Q: The target is UPF0223 protein SGO_1052 from Streptococcus gordonii: MNKNYSYPLDLSWSTEELASVLSFLNDVEKAYESKVSAQQLLGSYAVFKEVVPSKAEEKRIGREFESVSGYSLYRAVQAAKNTEKGMISLGK

The starting nanobody, numbered sequentially, is: QVQLVESGGGMVQPGGSLRLSCAASGFTLGDYPMHWVRRAPGKGPEWVSTIMTSGKYSYYADSVKGRFTISRDNAKNTLYLQMNSLKPEDTALYYCAKEGGPPSGGKPPKLYWGQGTQVTVSS

Computed backbone of the complex, before any changes:
């Protein structure tokens, strides 16, 4: 079942940059829905941070995603940092 | 080996509907977030919509929100875009897209896309 979620309104992003932001959100989804390697999530997070260097904007995107999905960007990144190598699964 | 083949485009009057298809081969479509991107005459690529790996979450450009619906059928390895209430400004070549190789030098990876399918909305 698809949920409608407004794309954050930074129209200056290229299609590749936007895809990278969504790829990171997808890895956070995997961490909660199944599992994802810590390396994969930290890798996509690093690219996400190049596109979204502002902490304020990162928090805004995180709040919007969590309000829709229930998944925390912060918790997923912290879990990946604490694991370093291996899989993370945050489950419900 | 990775192939994306878009179809279902055509000519339609304003207010009409079309359903685009994207047949994927060489990879399992449901393992990746998948995107629709369009390119209007004389313009660069414009992101339209994305469906996430779980299929639970989809994102839309403001210009198409409420009119377009992205979906997929994992059994057929096919991505769809249902386009309703079409407007002349929706005229474009429509591509489905997949994230390419891993990121390089902190830059986003390039997208793979097919040849596209033309949508023309005019009286």
């Amino acid at each position: 079942m698809n949920k409608n979620y407004s794309y954050p309104l930074d129209l200056s992003w290229s299609t590749e940059e936007l895809a990278s932001v969504l790829s990171f959100l997808n890895d956070v989804e995997k961490a909660y829905e199944s599992k994802v390697s810590a390396q994969q999530l930290l890798g996509s997070y690093a690219v996400f941070k190049e596109v979204v260097p502002s902490k304020a904007e990162e928090k805004r995107i995180g709040r919007e995603f969590e309000s829709v999905s229930g998944y925390s960007l912060y918790r997923a990144v912290q879990a990946a940092k604490n694991t370093e190598k291996g899989m993370i699964s945050l489950g419900k | 080996q990775v192939q994306l083949v878009e179809s279902g485009g055509g000519m339609v009057q304003p207010g009409g509907s079309l359903r685009l298809s994207c047949a994927a081969s060489g990879f399992t479509l449901g393992d990746y977030p998948m995107h629709w991107v369009r390119r209007a005459p004389g313009k660069g690529p414009e992101w339209v919509s994305t469906i996430m790996t779980s299929g639970k979450y989809s994102y839309y450009a403001d210009s198409v929100k409420g009119r377009f619906t992205i979906s997929r059928d994992n059994a057929k390895n096919t991505l769809y875009l249902q386009m309703n209430s079409l407007k002349p400004e929706d005229t474009a070549l429509y591509y489905c897209a997949k994230e390419g190789g891993p990121p390089s030098g902190g830059k986003p990876p390039k997208l793979y896309w097919g040849q596209g399918t033309q949508v023309t909305v005019s009286s």

A: All structures and outcomes here are computed predictions, untested by experiment.

Q: How does Thr53→Ser fare in the binder's CDR2?

A: Thr53 hydrogen-bonds to target Asn26 and rests against Lys30. The candidate comes out slightly ahead in the prediction and becomes the incumbent. Serine keeps the Asn26 bonds, and losing the methyl may make room for binder Asp31's new backbone hydrogen bond with Lys30.

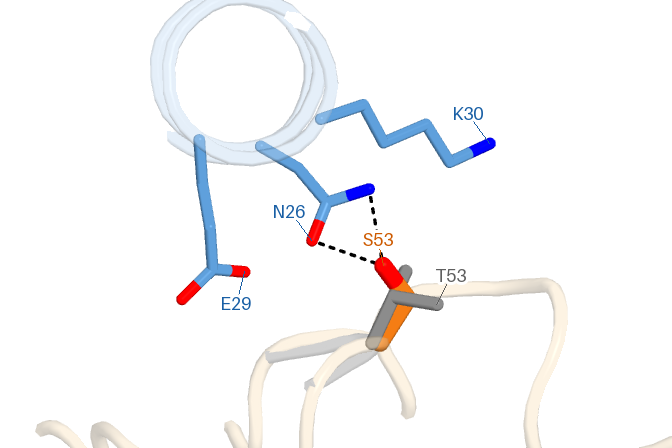
Thr53→Ser with target Asn26, Glu29 and Lys30, showing the old side chain gray, the new one orange and target residues blue. Each close-up shows one of several predicted models, with close polar atoms joined by dashes; the text follows the consensus of the predictions, so the two can differ.

Q: What about Glu99→Gly in CDR3?

A: Glu99 hydrogen-bonds to target Ser23. Predicted binding is reduced, so the incumbent stays. Glycine makes no stable contact and may leave the loop too flexible.

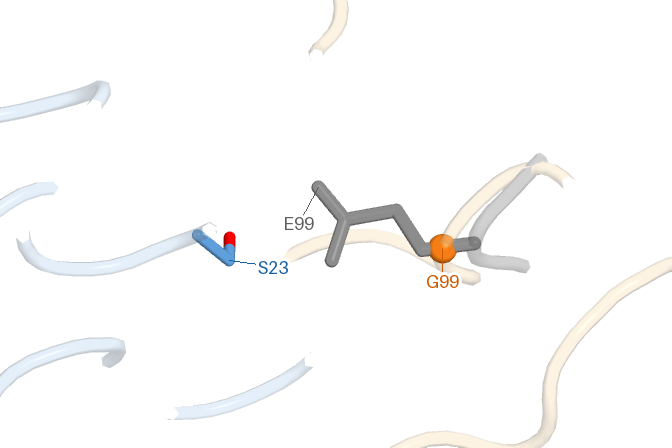
Glu99→Gly with target Ser23.

Q: And Pro33→Leu + Gly55→Ser?

A: Pro33 in CDR1 sits against target Asn26, while Gly55 in CDR2 grazes Asn2. The pair underperforms in silico and is dropped. Leucine additionally reaches target Leu22 and Ser23, and serine still grazes Asn2. Losing proline's rigidity, or binder Asp31's bond to Lys30, may outweigh the added packing.

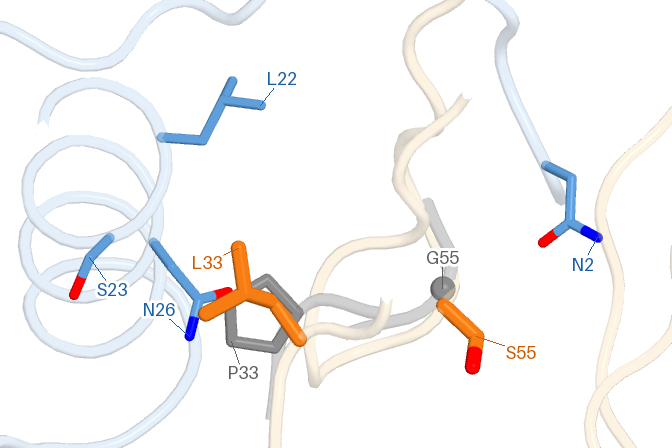
Pro33→Leu + Gly55→Ser with target Asn2, Leu22, Ser23 and Asn26.

Q: What does Ile51→Ser + Met52→Asn do in CDR2?

A: Ile51 has no lasting target contact, and Met52 lies against target Leu25 and Asn26. Predicted binding is essentially unchanged, and the incumbent stays. Asn52 hydrogen-bonds to target Glu29 while binder Ser54 loses a bond to it, possibly an even trade.

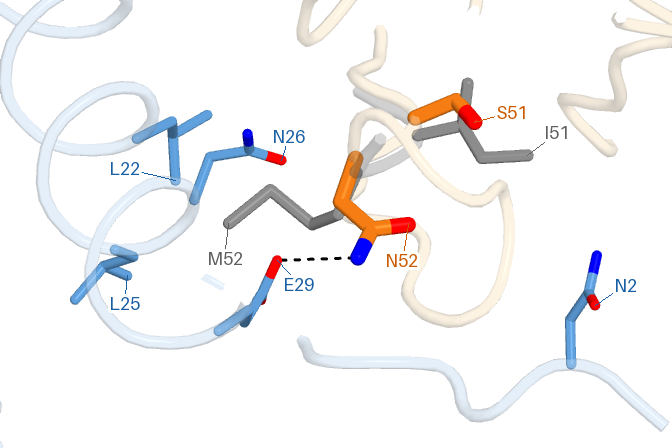
Ile51→Ser + Met52→Asn with target Asn2, Leu22, Leu25, Asn26 and Glu29.

Q: How about Glu99→Pro + Pro109→Val in CDR3?

A: Glu99 bonds to target Ser23, and Pro109 only brushes Glu16 and Ser20. This candidate is far superior by the score and becomes the incumbent. Val109 nestles against target Ala19 and Ser20, with a backbone hydrogen bond to Ser20, while Pro99 just skims Ser23. Replacing proline at 109 frees a backbone NH, which may permit that bond, and Pro99 may brace the loop. Neither substitution can be credited alone.

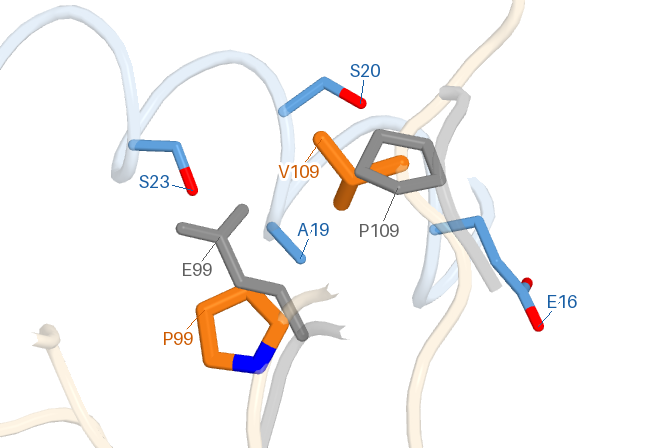
Glu99→Pro + Pro109→Val with target Glu16, Ala19, Ser20 and Ser23.

Q: And Lys107→Tyr in the same loop?

A: Lys107 lightly touches target Val47. The candidate is about level by the score and is not kept. Tyrosine hydrogen-bonds to target Glu17 and meets Glu50 and Val51, but contacts lost elsewhere may offset this.

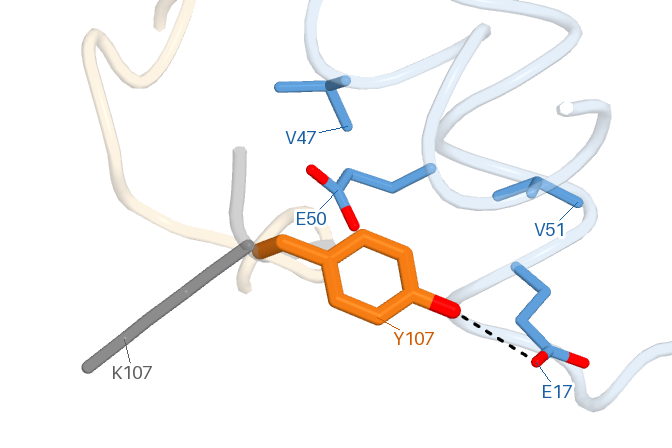
Lys107→Tyr with target Glu17, Val47, Glu50 and Val51.

Q: What happens with Thr50→Tyr + Gly55→Tyr in CDR2?

A: Thr50 rests on target Leu22, and Gly55 grazes Asn2. The pair comes out far behind in the prediction and is dropped. The binder cannot be placed reliably, so contacts offer no explanation, though the large rings may simply not fit.

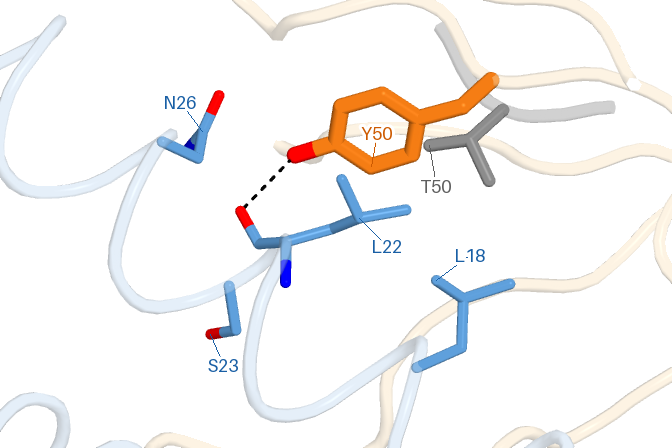
Thr50→Tyr with target Leu18, Leu22, Ser23 and Asn26.

Q: What about Pro99→Ala + Gly100→Ala in CDR3?

A: Pro99 skims target Ser23, and Gly100 makes no stable contact. The change is predicted to diminish binding, so the incumbent stays. Neither alanine engages the target, and binder Val109 loses its packing against Ser20, perhaps because the loop changes shape.

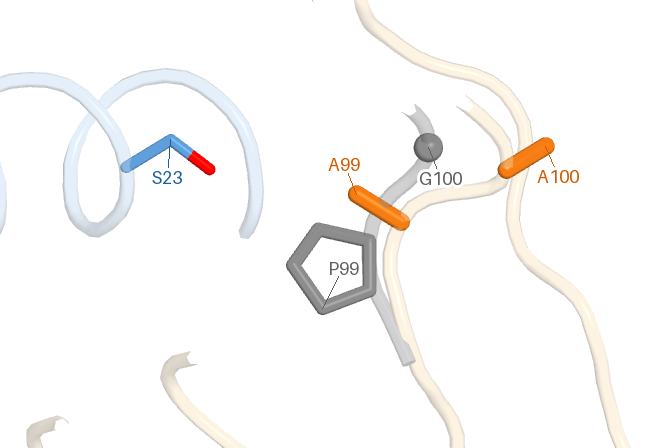
Pro99→Ala + Gly100→Ala with target Ser23.

Q: And Asp31→Gln + Ser53→Thr, across CDR1 and CDR2?

A: Asp31 has its backbone bond with target Lys30, and Ser53 now bonds to Asn26 and Glu29. The candidate is inferior by the score and is set aside. Thr53 loses the Glu29 bond and leans on Lys30 again, which Gln31 hardly reaches. That fits the idea of an intruding methyl, although glutamine may also contribute.

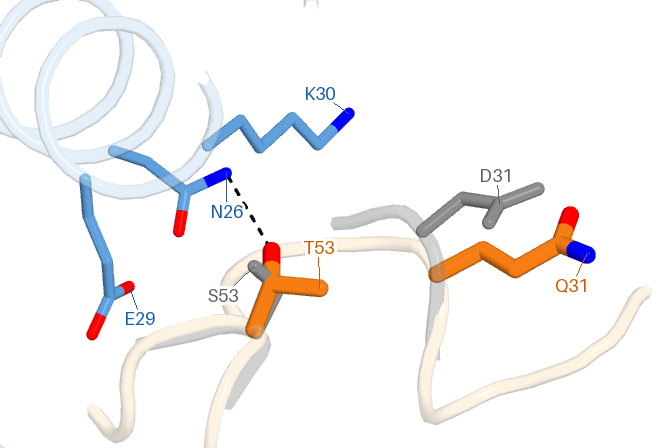
Asp31→Gln + Ser53→Thr with target Asn26, Glu29 and Lys30.

Q: How does Met52→Arg + Leu111→Gln fare?

A: Met52 contacts target Leu25 and Asn26, while Leu111 in CDR3 covers target Thr15, Glu16 and Ala19. Predicted binding is greatly reduced, and the incumbent stays. The modelled pose is too uncertain to interpret, but putting polar groups at two hydrophobic packing positions is a plausible cost.

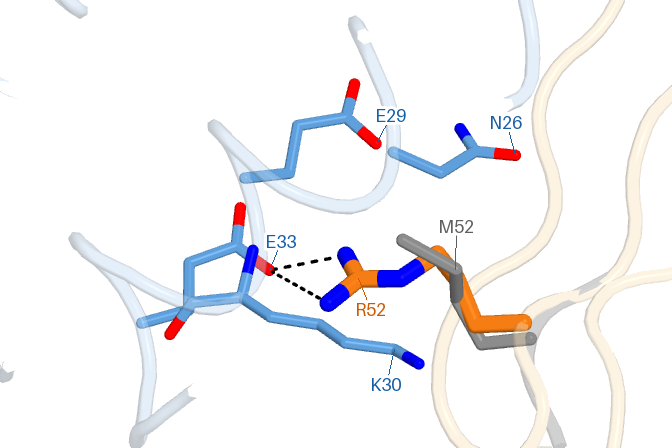
Met52→Arg, with the old binder overlaid on the new pose, beside target Asn26, Glu29, Lys30 and Glu33.

Q: What about Met52→Leu + Pro99→Val?

A: Met52 lies against target Leu25 and Asn26, and Pro99 skims Ser23. This pair outperforms the incumbent in silico and replaces it. Leu52 contacts target Asn26, Glu29 and Phe65, binder Ser53 gains a backbone bond with Glu29, and Val99 still only skims Ser23. Branched leucine may fit better beside the aromatic ring, though valine's share cannot be separated.

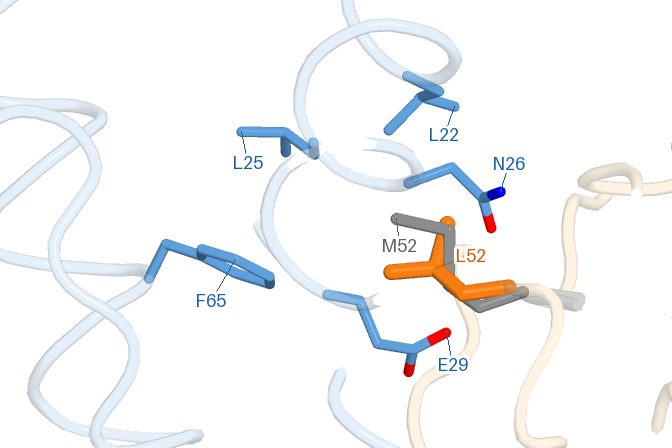
Met52→Leu with target Leu22, Leu25, Asn26, Glu29 and Phe65.

Q: And Ser54→Arg + Val109→Glu?

A: Ser54 in CDR2 hydrogen-bonds to target Glu29, and Val109 in CDR3 sits on Ala19 and Ser20. The candidate is far inferior by the score and is dropped. Arg54 forms a salt bridge with target Glu33 but gives up the Glu29 hydrogen bonds. Glu109 keeps the backbone bond but loses valine's packing. Either loss could matter.

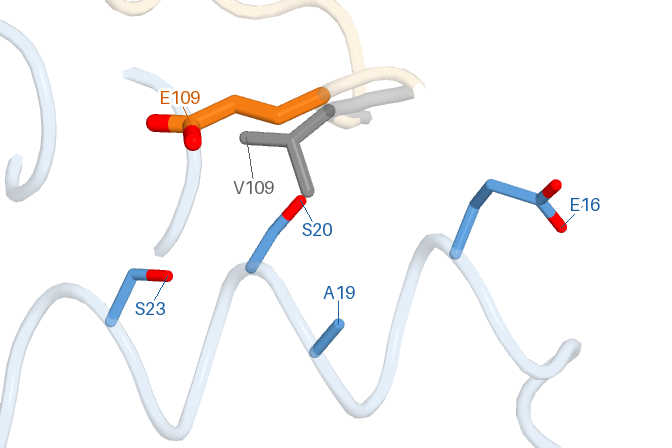
Val109→Glu with target Glu16, Ala19, Ser20 and Ser23.

Q: What does Asp31→His + Ser54→Lys do?

A: Asp31 bonds with target Lys30, and Ser54 with Glu29. The pair is predicted to diminish binding sharply, so the incumbent stays. His31 retains its backbone bond. Lys54 reaches target Glu33 but lacks serine's side-chain bond to Glu29, suggesting that a short hydroxyl suits this acidic patch better than a long cation.

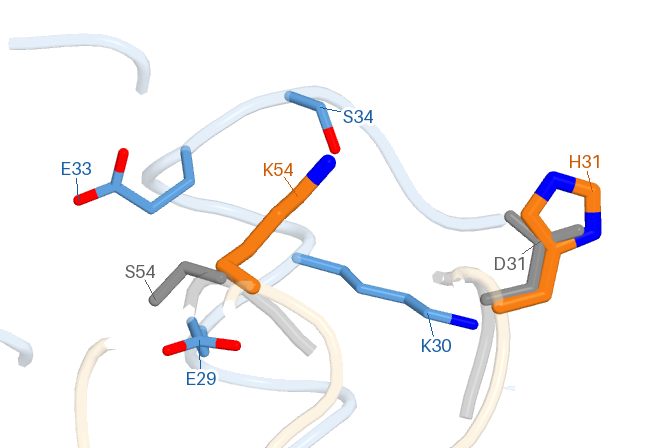
Asp31→His + Ser54→Lys with target Glu29, Lys30, Glu33 and Ser34.

Q: How about Leu29→Phe in the binder's CDR1?

A: Leu29 has no lasting target contact. The prediction is roughly a tie, and the incumbent stays. Phenylalanine also remains off the interface, which probably explains the indifference.

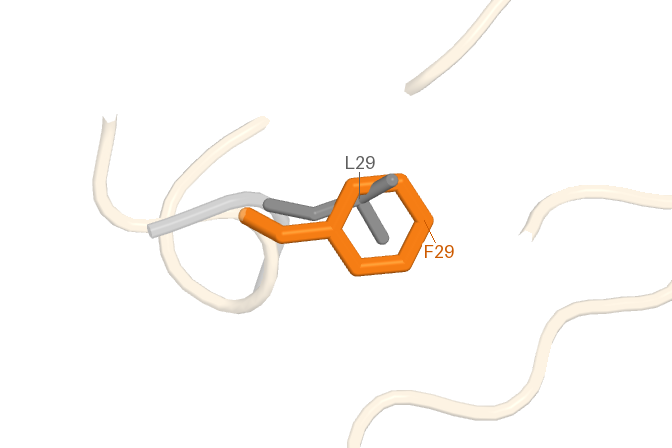
Leu29→Phe, with no target residue near enough to draw.

Q: And Gly106→Asn + Pro108→Asn in CDR3?

A: Gly106 brushes target Val47 and Glu50, and Pro108 rests on Glu16 and Glu17. Predicted binding is about the same, and neither substitution is kept. Asn106 still brushes Val47 and Asn108 keeps proline's partners, so these positions appear tolerant.

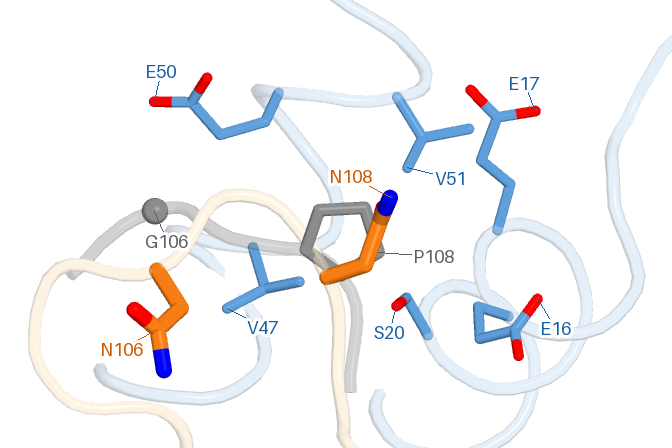
Gly106→Asn + Pro108→Asn with target Glu16, Glu17, Ser20, Val47, Glu50 and Val51.

Q: Which design is best overall?

A: The incumbent, carrying Met52→Leu + Thr53→Ser + Glu99→Val + Pro109→Val, comes out far ahead of the start in the prediction: QVQLVESGGGMVQPGGSLRLSCAASGFTLGDYPMHWVRRAPGKGPEWVSTILSSGKYSYYADSVKGRFTISRDNAKNTLYLQMNSLKPEDTALYYCAKVGGPPSGGKPVKLYWGQGTQVTVSS

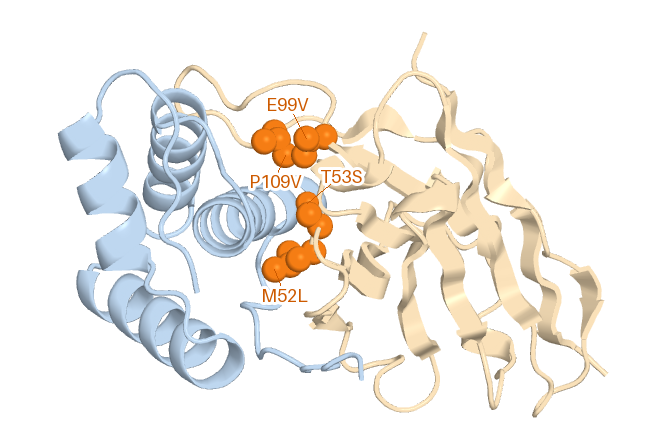
The final complex, with the target pale blue, the binder pale orange and side chains that differ from the start as orange spheres.

Q: What does this target want from a binder?

A: The predictions favor compact side chains fitted to its helices. In CDR2, that means leucine at 52 reaching target Phe65, and serines at 53 and 54 hydrogen-bonding to the target's Asn26 and Glu29 patch. Around them, binder Thr50 meets target Leu22, binder Lys56 pairs with target Glu33, and binder Tyr57 and Tyr59 add aromatic packing.

In CDR3, they favor valine at 109 against target Ala19 and Ser20, leucine at 111 on Ala19, and valine or proline at 99, probably for loop shape.

They disfavor glycine at 99 and, judging only from paired substitutions, bulky rings at 50 and 55, long cations at 52 or 54, and polar replacements at 109 or 111. Extra contacts alone, as with tyrosine at 107, need not improve predicted binding.